# Tuning a nanobody against a Spo0E-like protein

An aspartate stands out at this site, a charged residue on a helix rich in leucine and valine. It belongs to the target, a Spo0E-like sporulation regulatory protein from Aneurinibacillus.

Target sequence: MGTNDKKQAEISHKIEIKRNKMISVAAYNNLNLLHPDVLKISQELDVLLVTLLKKQIGKQHKRNSF

Starting nanobody: QVQLVESGGGLVQAGDSLRLACAASGITLGLSLTGWFRQAPGKEREYIARIGALAGNTYYADSVKGRYTISRDNAKNTAYLQMNSLKPEDTANYYCAAESLFRPFDPNNPFAYWGQGTQVTVSS

That aspartate is target Asp46. Numbering is sequential along each chain, not by an antibody scheme. Every structure and binding effect here comes from computation, not experiment. Each mutant is built on and compared with the running best, initially the starting nanobody.

## Mutant 1

Problem: Would arginine in place of Glu99 likely compromise the binder's hold?

Solution: Yes, the predicted hold weakens. Glu99, in CDR3, lies against target Leu49, while the mutant cannot be placed confidently. The reversed charge or longer side chain may be responsible.

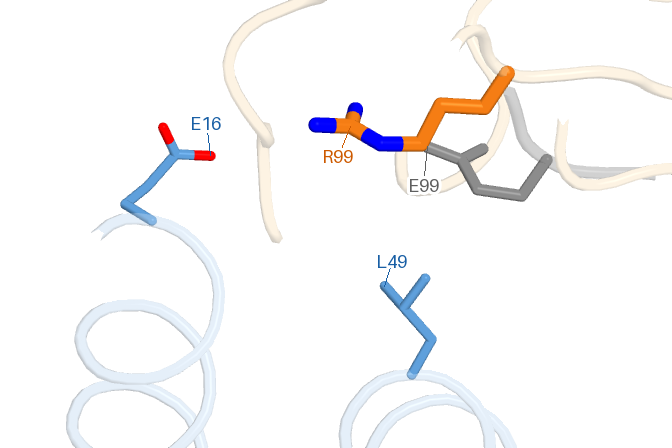
Arginine (orange) in place of Glu99 (gray), with target Glu16 and Leu49 (blue). Each close-up shows one of several predicted models, with close polar atoms joined by dashes; the text goes by what most predictions agree on, which may be fewer bonds.

## Mutant 2

Problem: What verdict describes predicted binding with aspartate in place of Asn57, asparagine in place of Leu101 and phenylalanine in place of Pro104?

Solution: Decline. Beforehand, CDR2's Asn57 hydrogen-bonds to target Gln43; in CDR3, Leu101 meets target Ser42 and Leu45, and Pro104 grazes the surface. No reliable complex emerges to separate their effects.

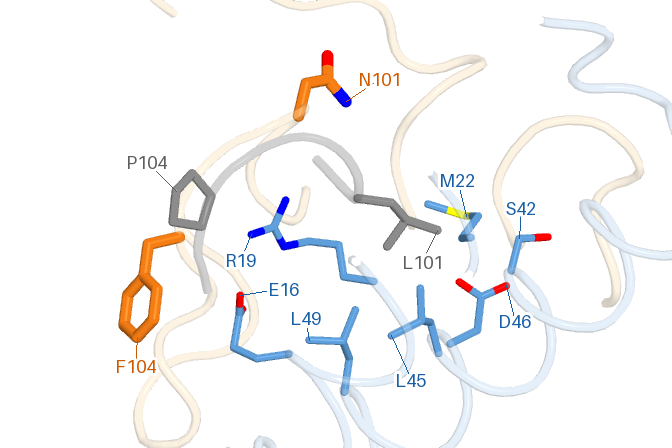
Asparagine in place of Leu101 and phenylalanine in place of Pro104, overlaid on the earlier pose, with target Arg19, Ser42 and Leu45.

## Mutant 3

Problem: Is predicted binding diminished with alanine in place of Leu33, leucine in place of Pro104 and glycine in place of Pro110?

Solution: Yes, and the mutant's position is uncertain. Binder Leu33, in CDR1, normally covers target Asp46 and Leu49, while Pro110 meets target Leu52, Leu53 and Gln56. Trimming both plausibly sacrifices nonpolar contact.

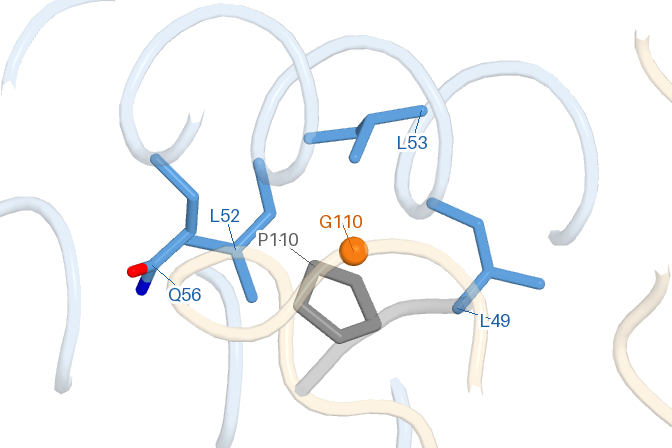
Glycine in place of Pro110, overlaid on the earlier pose, with target Leu52, Leu53 and Gln56.

## Mutant 4

Problem: Would leucine in place of Phe102, glycine in place of Phe105 and serine in place of Asn108 likely compromise the hold?

Solution: Yes, it is expected to loosen. In the running best, Phe102 contacts target Met22 and Leu33, Phe105 contacts target Ser12, Ile15, Leu49 and Leu52, and Asn108 is marginal. Losing two CDR3 rings may explain why no dependable arrangement appears.

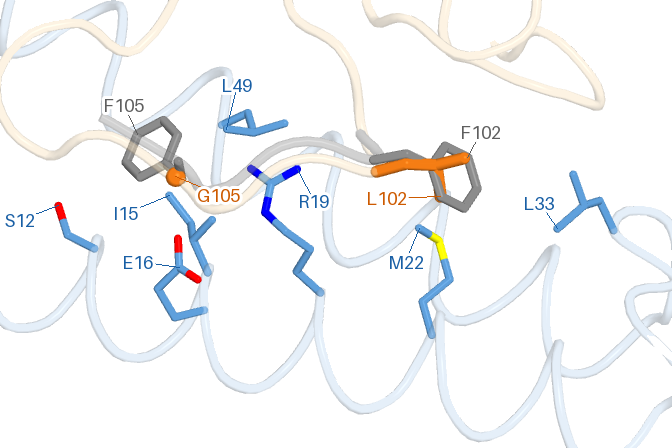
Glycine in place of Phe105 and leucine in place of Phe102, with target Ile15, Met22, Leu33 and Leu49.

## Mutant 5

Problem: What is the predicted consequence of asparagine in place of Arg50?

Solution: Improvement. This CDR2 position touches target Val50 before and after, and binder Leu33 now reaches that valine too. A smaller, neutral side chain may let the nonpolar surfaces settle closer. This becomes the running best.

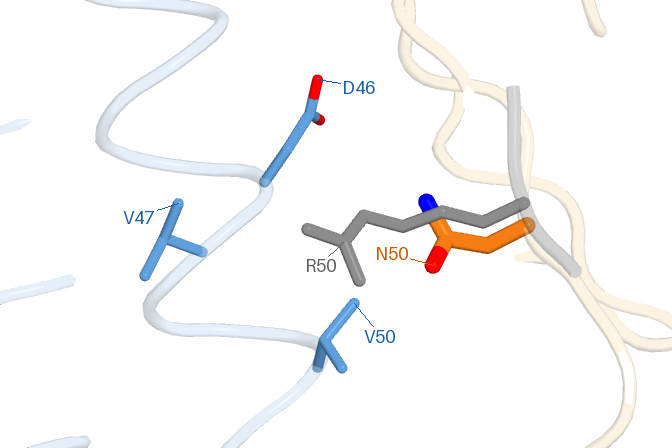
Asparagine in place of Arg50, with target Asp46, Val47 and Val50.

## Mutant 6

Problem: Is modelled binding diminished with glutamate in place of Leu33, leucine in place of Gly52 and glutamate in place of Phe111?

Solution: Yes, greatly, with no trustworthy placement. Binder Leu33 and Phe111 ordinarily cover target Asp46, Leu49, Val50 and Leu53. Acids probably suit this greasy, partly acidic patch poorly, and leucine at CDR2's position 52 may crowd it.

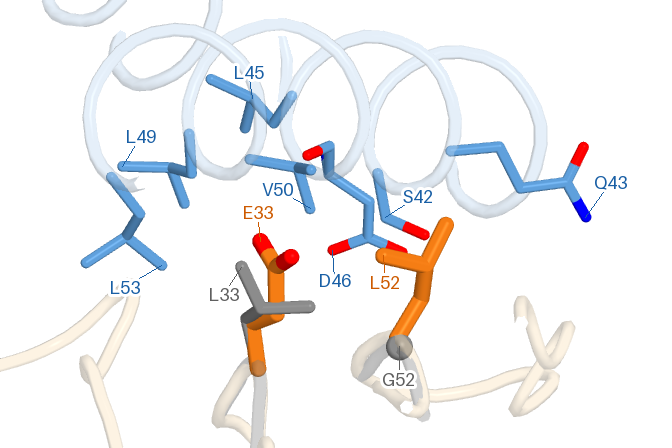
Glutamate in place of Leu33 and leucine in place of Gly52, overlaid on the earlier pose, with target Asp46, Leu49 and Val50.

## Mutant 7

Problem: Would isoleucine in place of Phe102 likely compromise the hold?

Solution: Yes, the computed hold weakens. The ring rests against target Met22 and Leu33, whereas isoleucine only brushes target Arg19 and Ile23. Binder Leu33 also loses target Asp46. Hydrophobicity alone seems insufficient here.

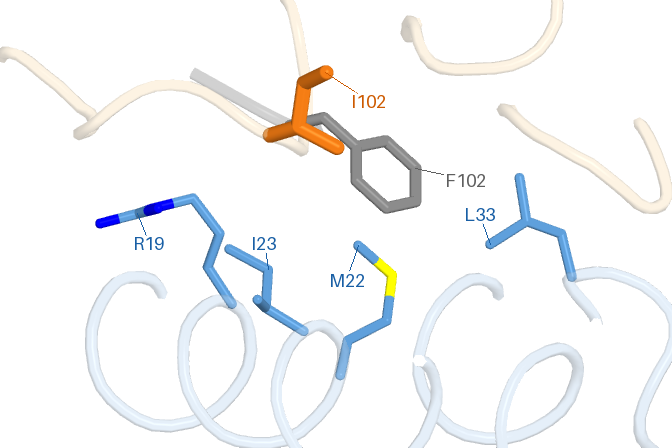
Isoleucine in place of Phe102, with target Arg19, Met22, Ile23 and Leu33.

## Mutant 8

Problem: In brief, what is predicted for binding with lysine in place of Gly52, isoleucine in place of Leu101 and tyrosine in place of Phe105?

Solution: Steep decline. With no reliable complex, causes are guesses: lysine adds bulk beside target Asp46, isoleucine branches differently against target Met22 and Leu45, and tyrosine brings a hydroxyl toward nonpolar target Ile15, Leu49 and Leu52.

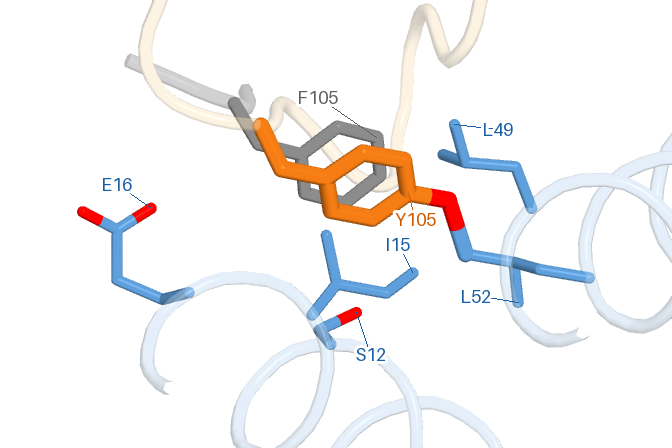
Tyrosine in place of Phe105, with target Ile15, Leu49 and Leu52.

## Mutant 9

Problem: Is predicted binding diminished with leucine in place of Gly30, arginine in place of Asn50 and isoleucine in place of Glu99?

Solution: Yes, sharply, and the geometry is unresolved. Gly30 has no stable contact to lose. Arginine undoes the earlier gain beside target Val50, and isoleucine removes an acid beside target Leu49, but their shares are unknown.

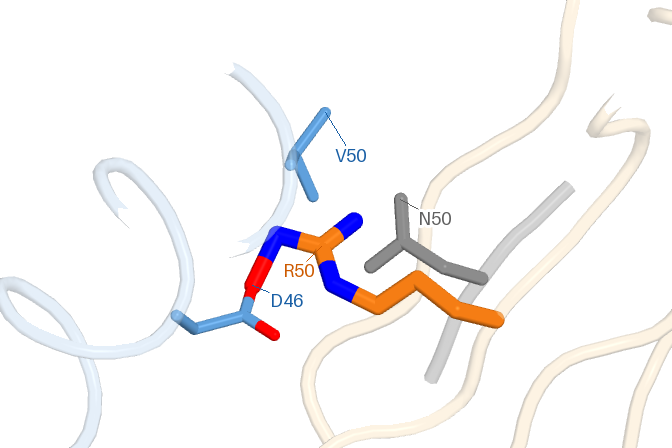
Arginine in place of Asn50, with target Asp46 and Val50.

## Mutant 10

Problem: Would phenylalanine in place of Leu29 likely compromise the hold?

Solution: Yes, a weaker hold is predicted. Neither side chain at this CDR1 position touches the target consistently, so the contacts do not explain the result.

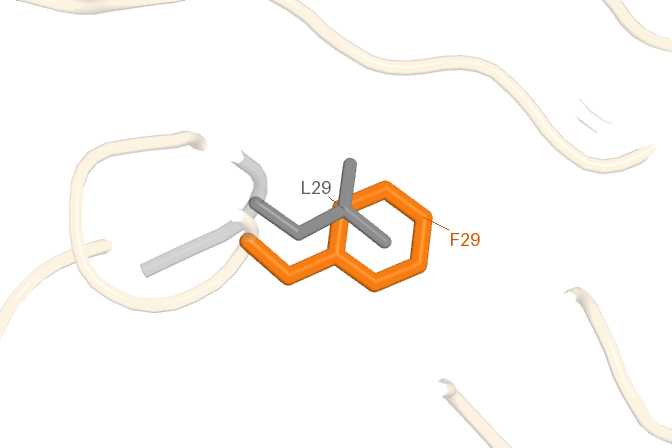
Phenylalanine in place of Leu29, with no target residue near enough to draw.

## Mutant 11

Problem: What verdict describes predicted binding with arginine in place of Tyr59, glutamine in place of Leu101 and leucine in place of Phe111?

Solution: Improvement. Where Leu101 only packs, Gln101 hydrogen-bonds to target Ser42 and Asp46 and makes a backbone hydrogen bond to target Arg19, plausibly satisfying this polar spot. The binder shifts, position 111 trades target Leu53 for Gln56, His61 and Arg63, and CDR2's Arg59 skims target Val47. No mutation is isolated, and all three enter the running best.

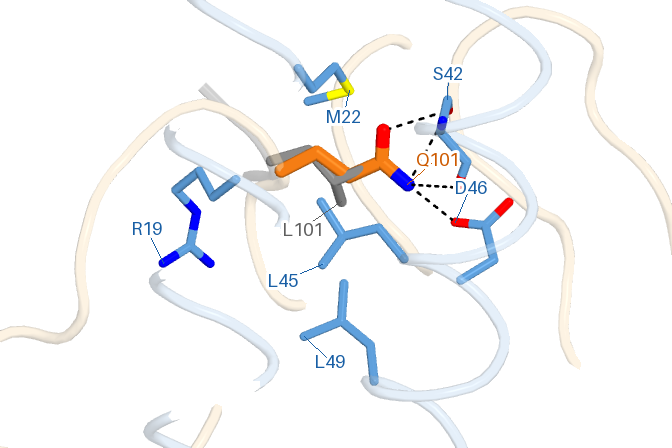
Glutamine in place of Leu101, with target Arg19, Ser42 and Asp46.

## Mutant 12

Problem: Is predicted binding diminished with phenylalanine in place of Leu29, arginine in place of Gln101 and phenylalanine in place of Leu111?

Solution: No, it is enhanced. Arg101 keeps the bonds to target Ser42 and Arg19, forms a salt bridge with target Asp46 and lies along target Met22 and Leu45. Its long stem and charged tip seem suited to this mixed surface. The binder shifts again, and the restored Phe111 covers target Leu49, Val50 and Leu53. Phe29 still lacks stable contact. Credit cannot be divided, and all three carry forward.

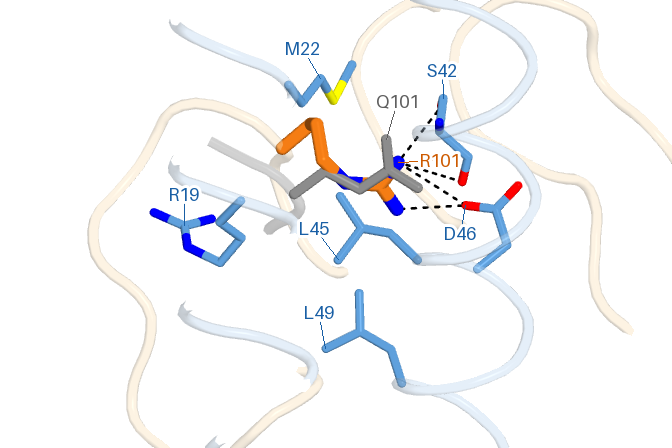
Arginine in place of Gln101, with target Met22, Ser42, Leu45 and Asp46.

## Mutant 13

Problem: Would aspartate in place of Gly52 likely compromise the hold?

Solution: Yes, a severe loss is predicted. Gly52 just grazes target Asp46, and the mutant has no convincing placement. Repulsion between the acids, crowding or lost backbone freedom could each contribute.

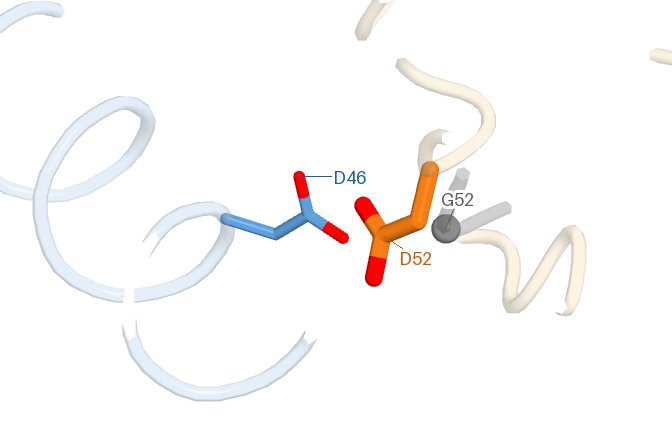
Aspartate in place of Gly52, with target Asp46.

## Mutant 14

Problem: In brief, what is predicted for binding with tyrosine in place of Leu33, leucine in place of Gly52 and arginine in place of Leu54?

Solution: Sharp decline. No dependable structure results, but the first two add bulk near target Asp46, and the third puts a charge where CDR2's Leu54 meets target Leu33 and Leu39. Any could spoil the fit.

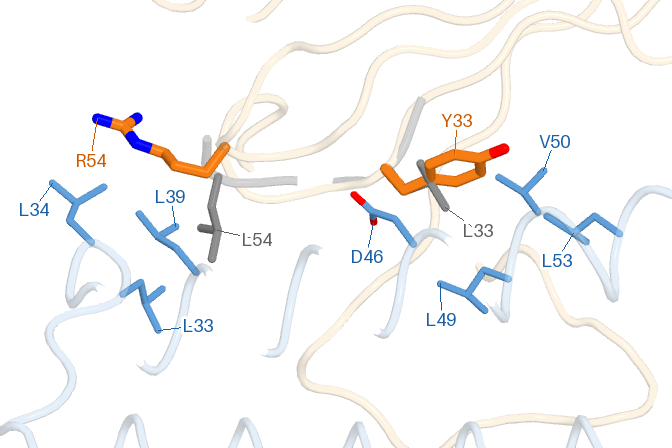
Tyrosine in place of binder Leu33 and arginine in place of Leu54, with target Leu33, Leu39 and Asp46.

## Mutant 15

Problem: Is computed binding diminished with lysine in place of Leu33, histidine in place of Phe102 and glycine in place of Arg103?

Solution: Yes, heavily, leaving the arrangement uncertain. Two nonpolar contact residues turn polar, and glycine may loosen CDR3 where Arg103 makes a backbone hydrogen bond to target Arg19.

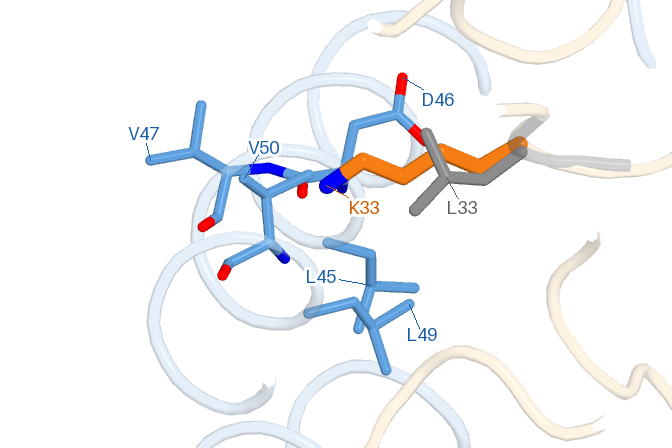
Lysine in place of Leu33, overlaid on the earlier pose, with target Asp46, Leu49 and Val50.

## Mutant 16

Problem: Would tyrosine in place of Phe102 likely compromise the hold?

Solution: Yes, the predicted hold is far weaker. Tyrosine leaves target Met22 and Leu33 and merely brushes target Arg19, while binder Phe105 loses target Leu52. The nonpolar patch apparently accommodates the added hydroxyl poorly.

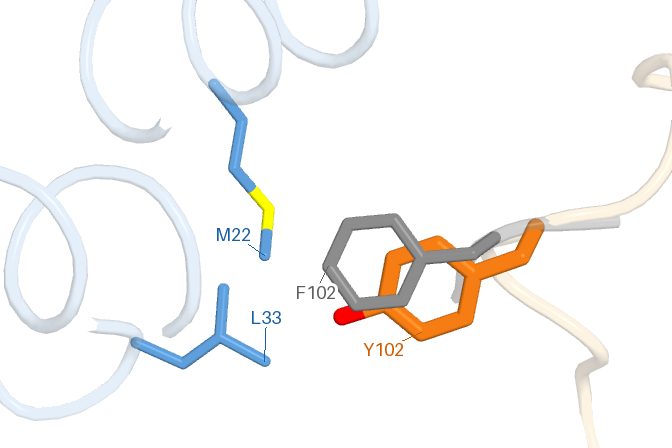
Tyrosine in place of Phe102, with target Met22 and Leu33.

## Mutant 17

Problem: What is the predicted consequence of valine in place of Phe102?

Solution: Decline. Valine makes no lasting contact, probably because it is too short to reach target Met22 and Leu33 as the ring does.

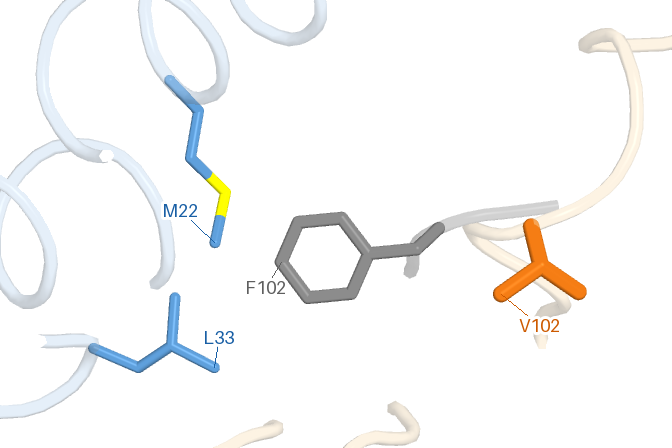
Valine in place of Phe102, with target Met22 and Leu33.

## Mutant 18

Problem: Is predicted binding diminished with isoleucine in place of Leu33, aspartate in place of Glu99 and arginine in place of Pro104?

Solution: Yes. Ile33 keeps target Asp46 but loses target Leu49 and Val50. Glu99 by now forms a salt bridge with target Arg19, which the shorter aspartate lacks, and Arg104 finds no steady partner. Either conservative swap could account for the loss.

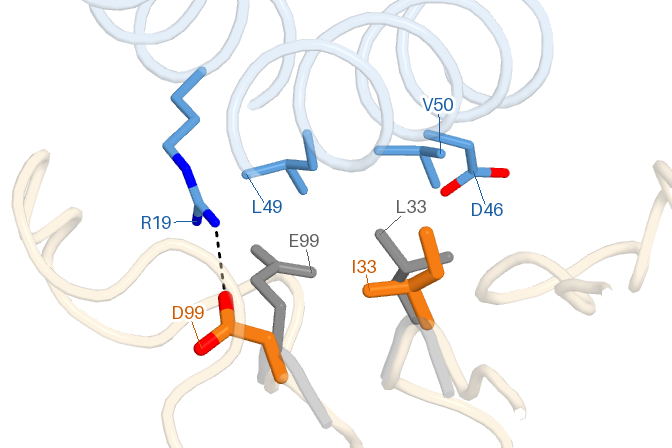
Isoleucine in place of Leu33 and aspartate in place of Glu99, with target Arg19, Asp46, Leu49 and Val50.

## What does this target want?

The overall best is mutant 12, predicted to bind far better than the start. It carries Phe29, Asn50, Arg59 and Arg101, with Phe111 restored.

Final sequence: QVQLVESGGGLVQAGDSLRLACAASGITFGLSLTGWFRQAPGKEREYIANIGALAGNTRYADSVKGRYTISRDNAKNTAYLQMNSLKPEDTANYYCAAESRFRPFDPNNPFAYWGQGTQVTVSS

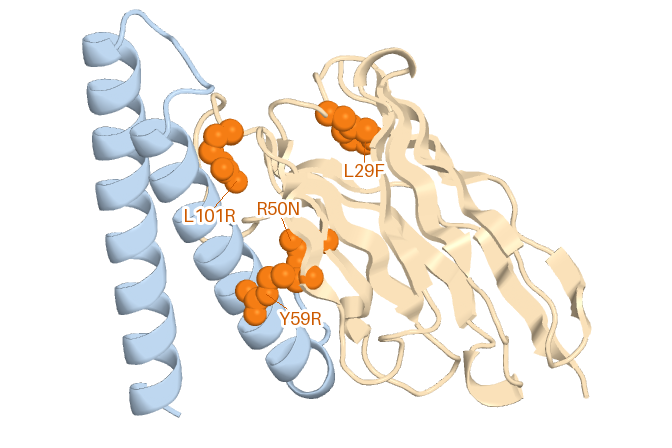
The final complex, with the target pale blue, the binder pale orange and side chains that differ from the start as orange spheres.

The predictions favor nonpolar cover for the target's Leu49, Val50, Leu52 and Leu53, supplied by binder Leu33, Phe105, Pro110 and Phe111 with framework Phe37, Tyr47 and Trp114. Binder Leu54 covers target Leu33 and Leu39. Against target Met22 and Leu33, phenylalanine at position 102 outperforms isoleucine, valine and especially tyrosine.

Among polar contacts, the favored design pairs binder Arg101 with target Asp46 and Ser42, although that arginine is never tested alone, and binder Glu99 with target Arg19. At binder position 50, small, neutral asparagine is preferred to arginine.

The predictions also favor keeping binder Gly52 and Leu33 beside the target's aspartate. They argue against an acid at 52 and, less certainly because the mutations come in groups, against bulk there, charges at 33, 54 or 111, and a shorter acid at 99.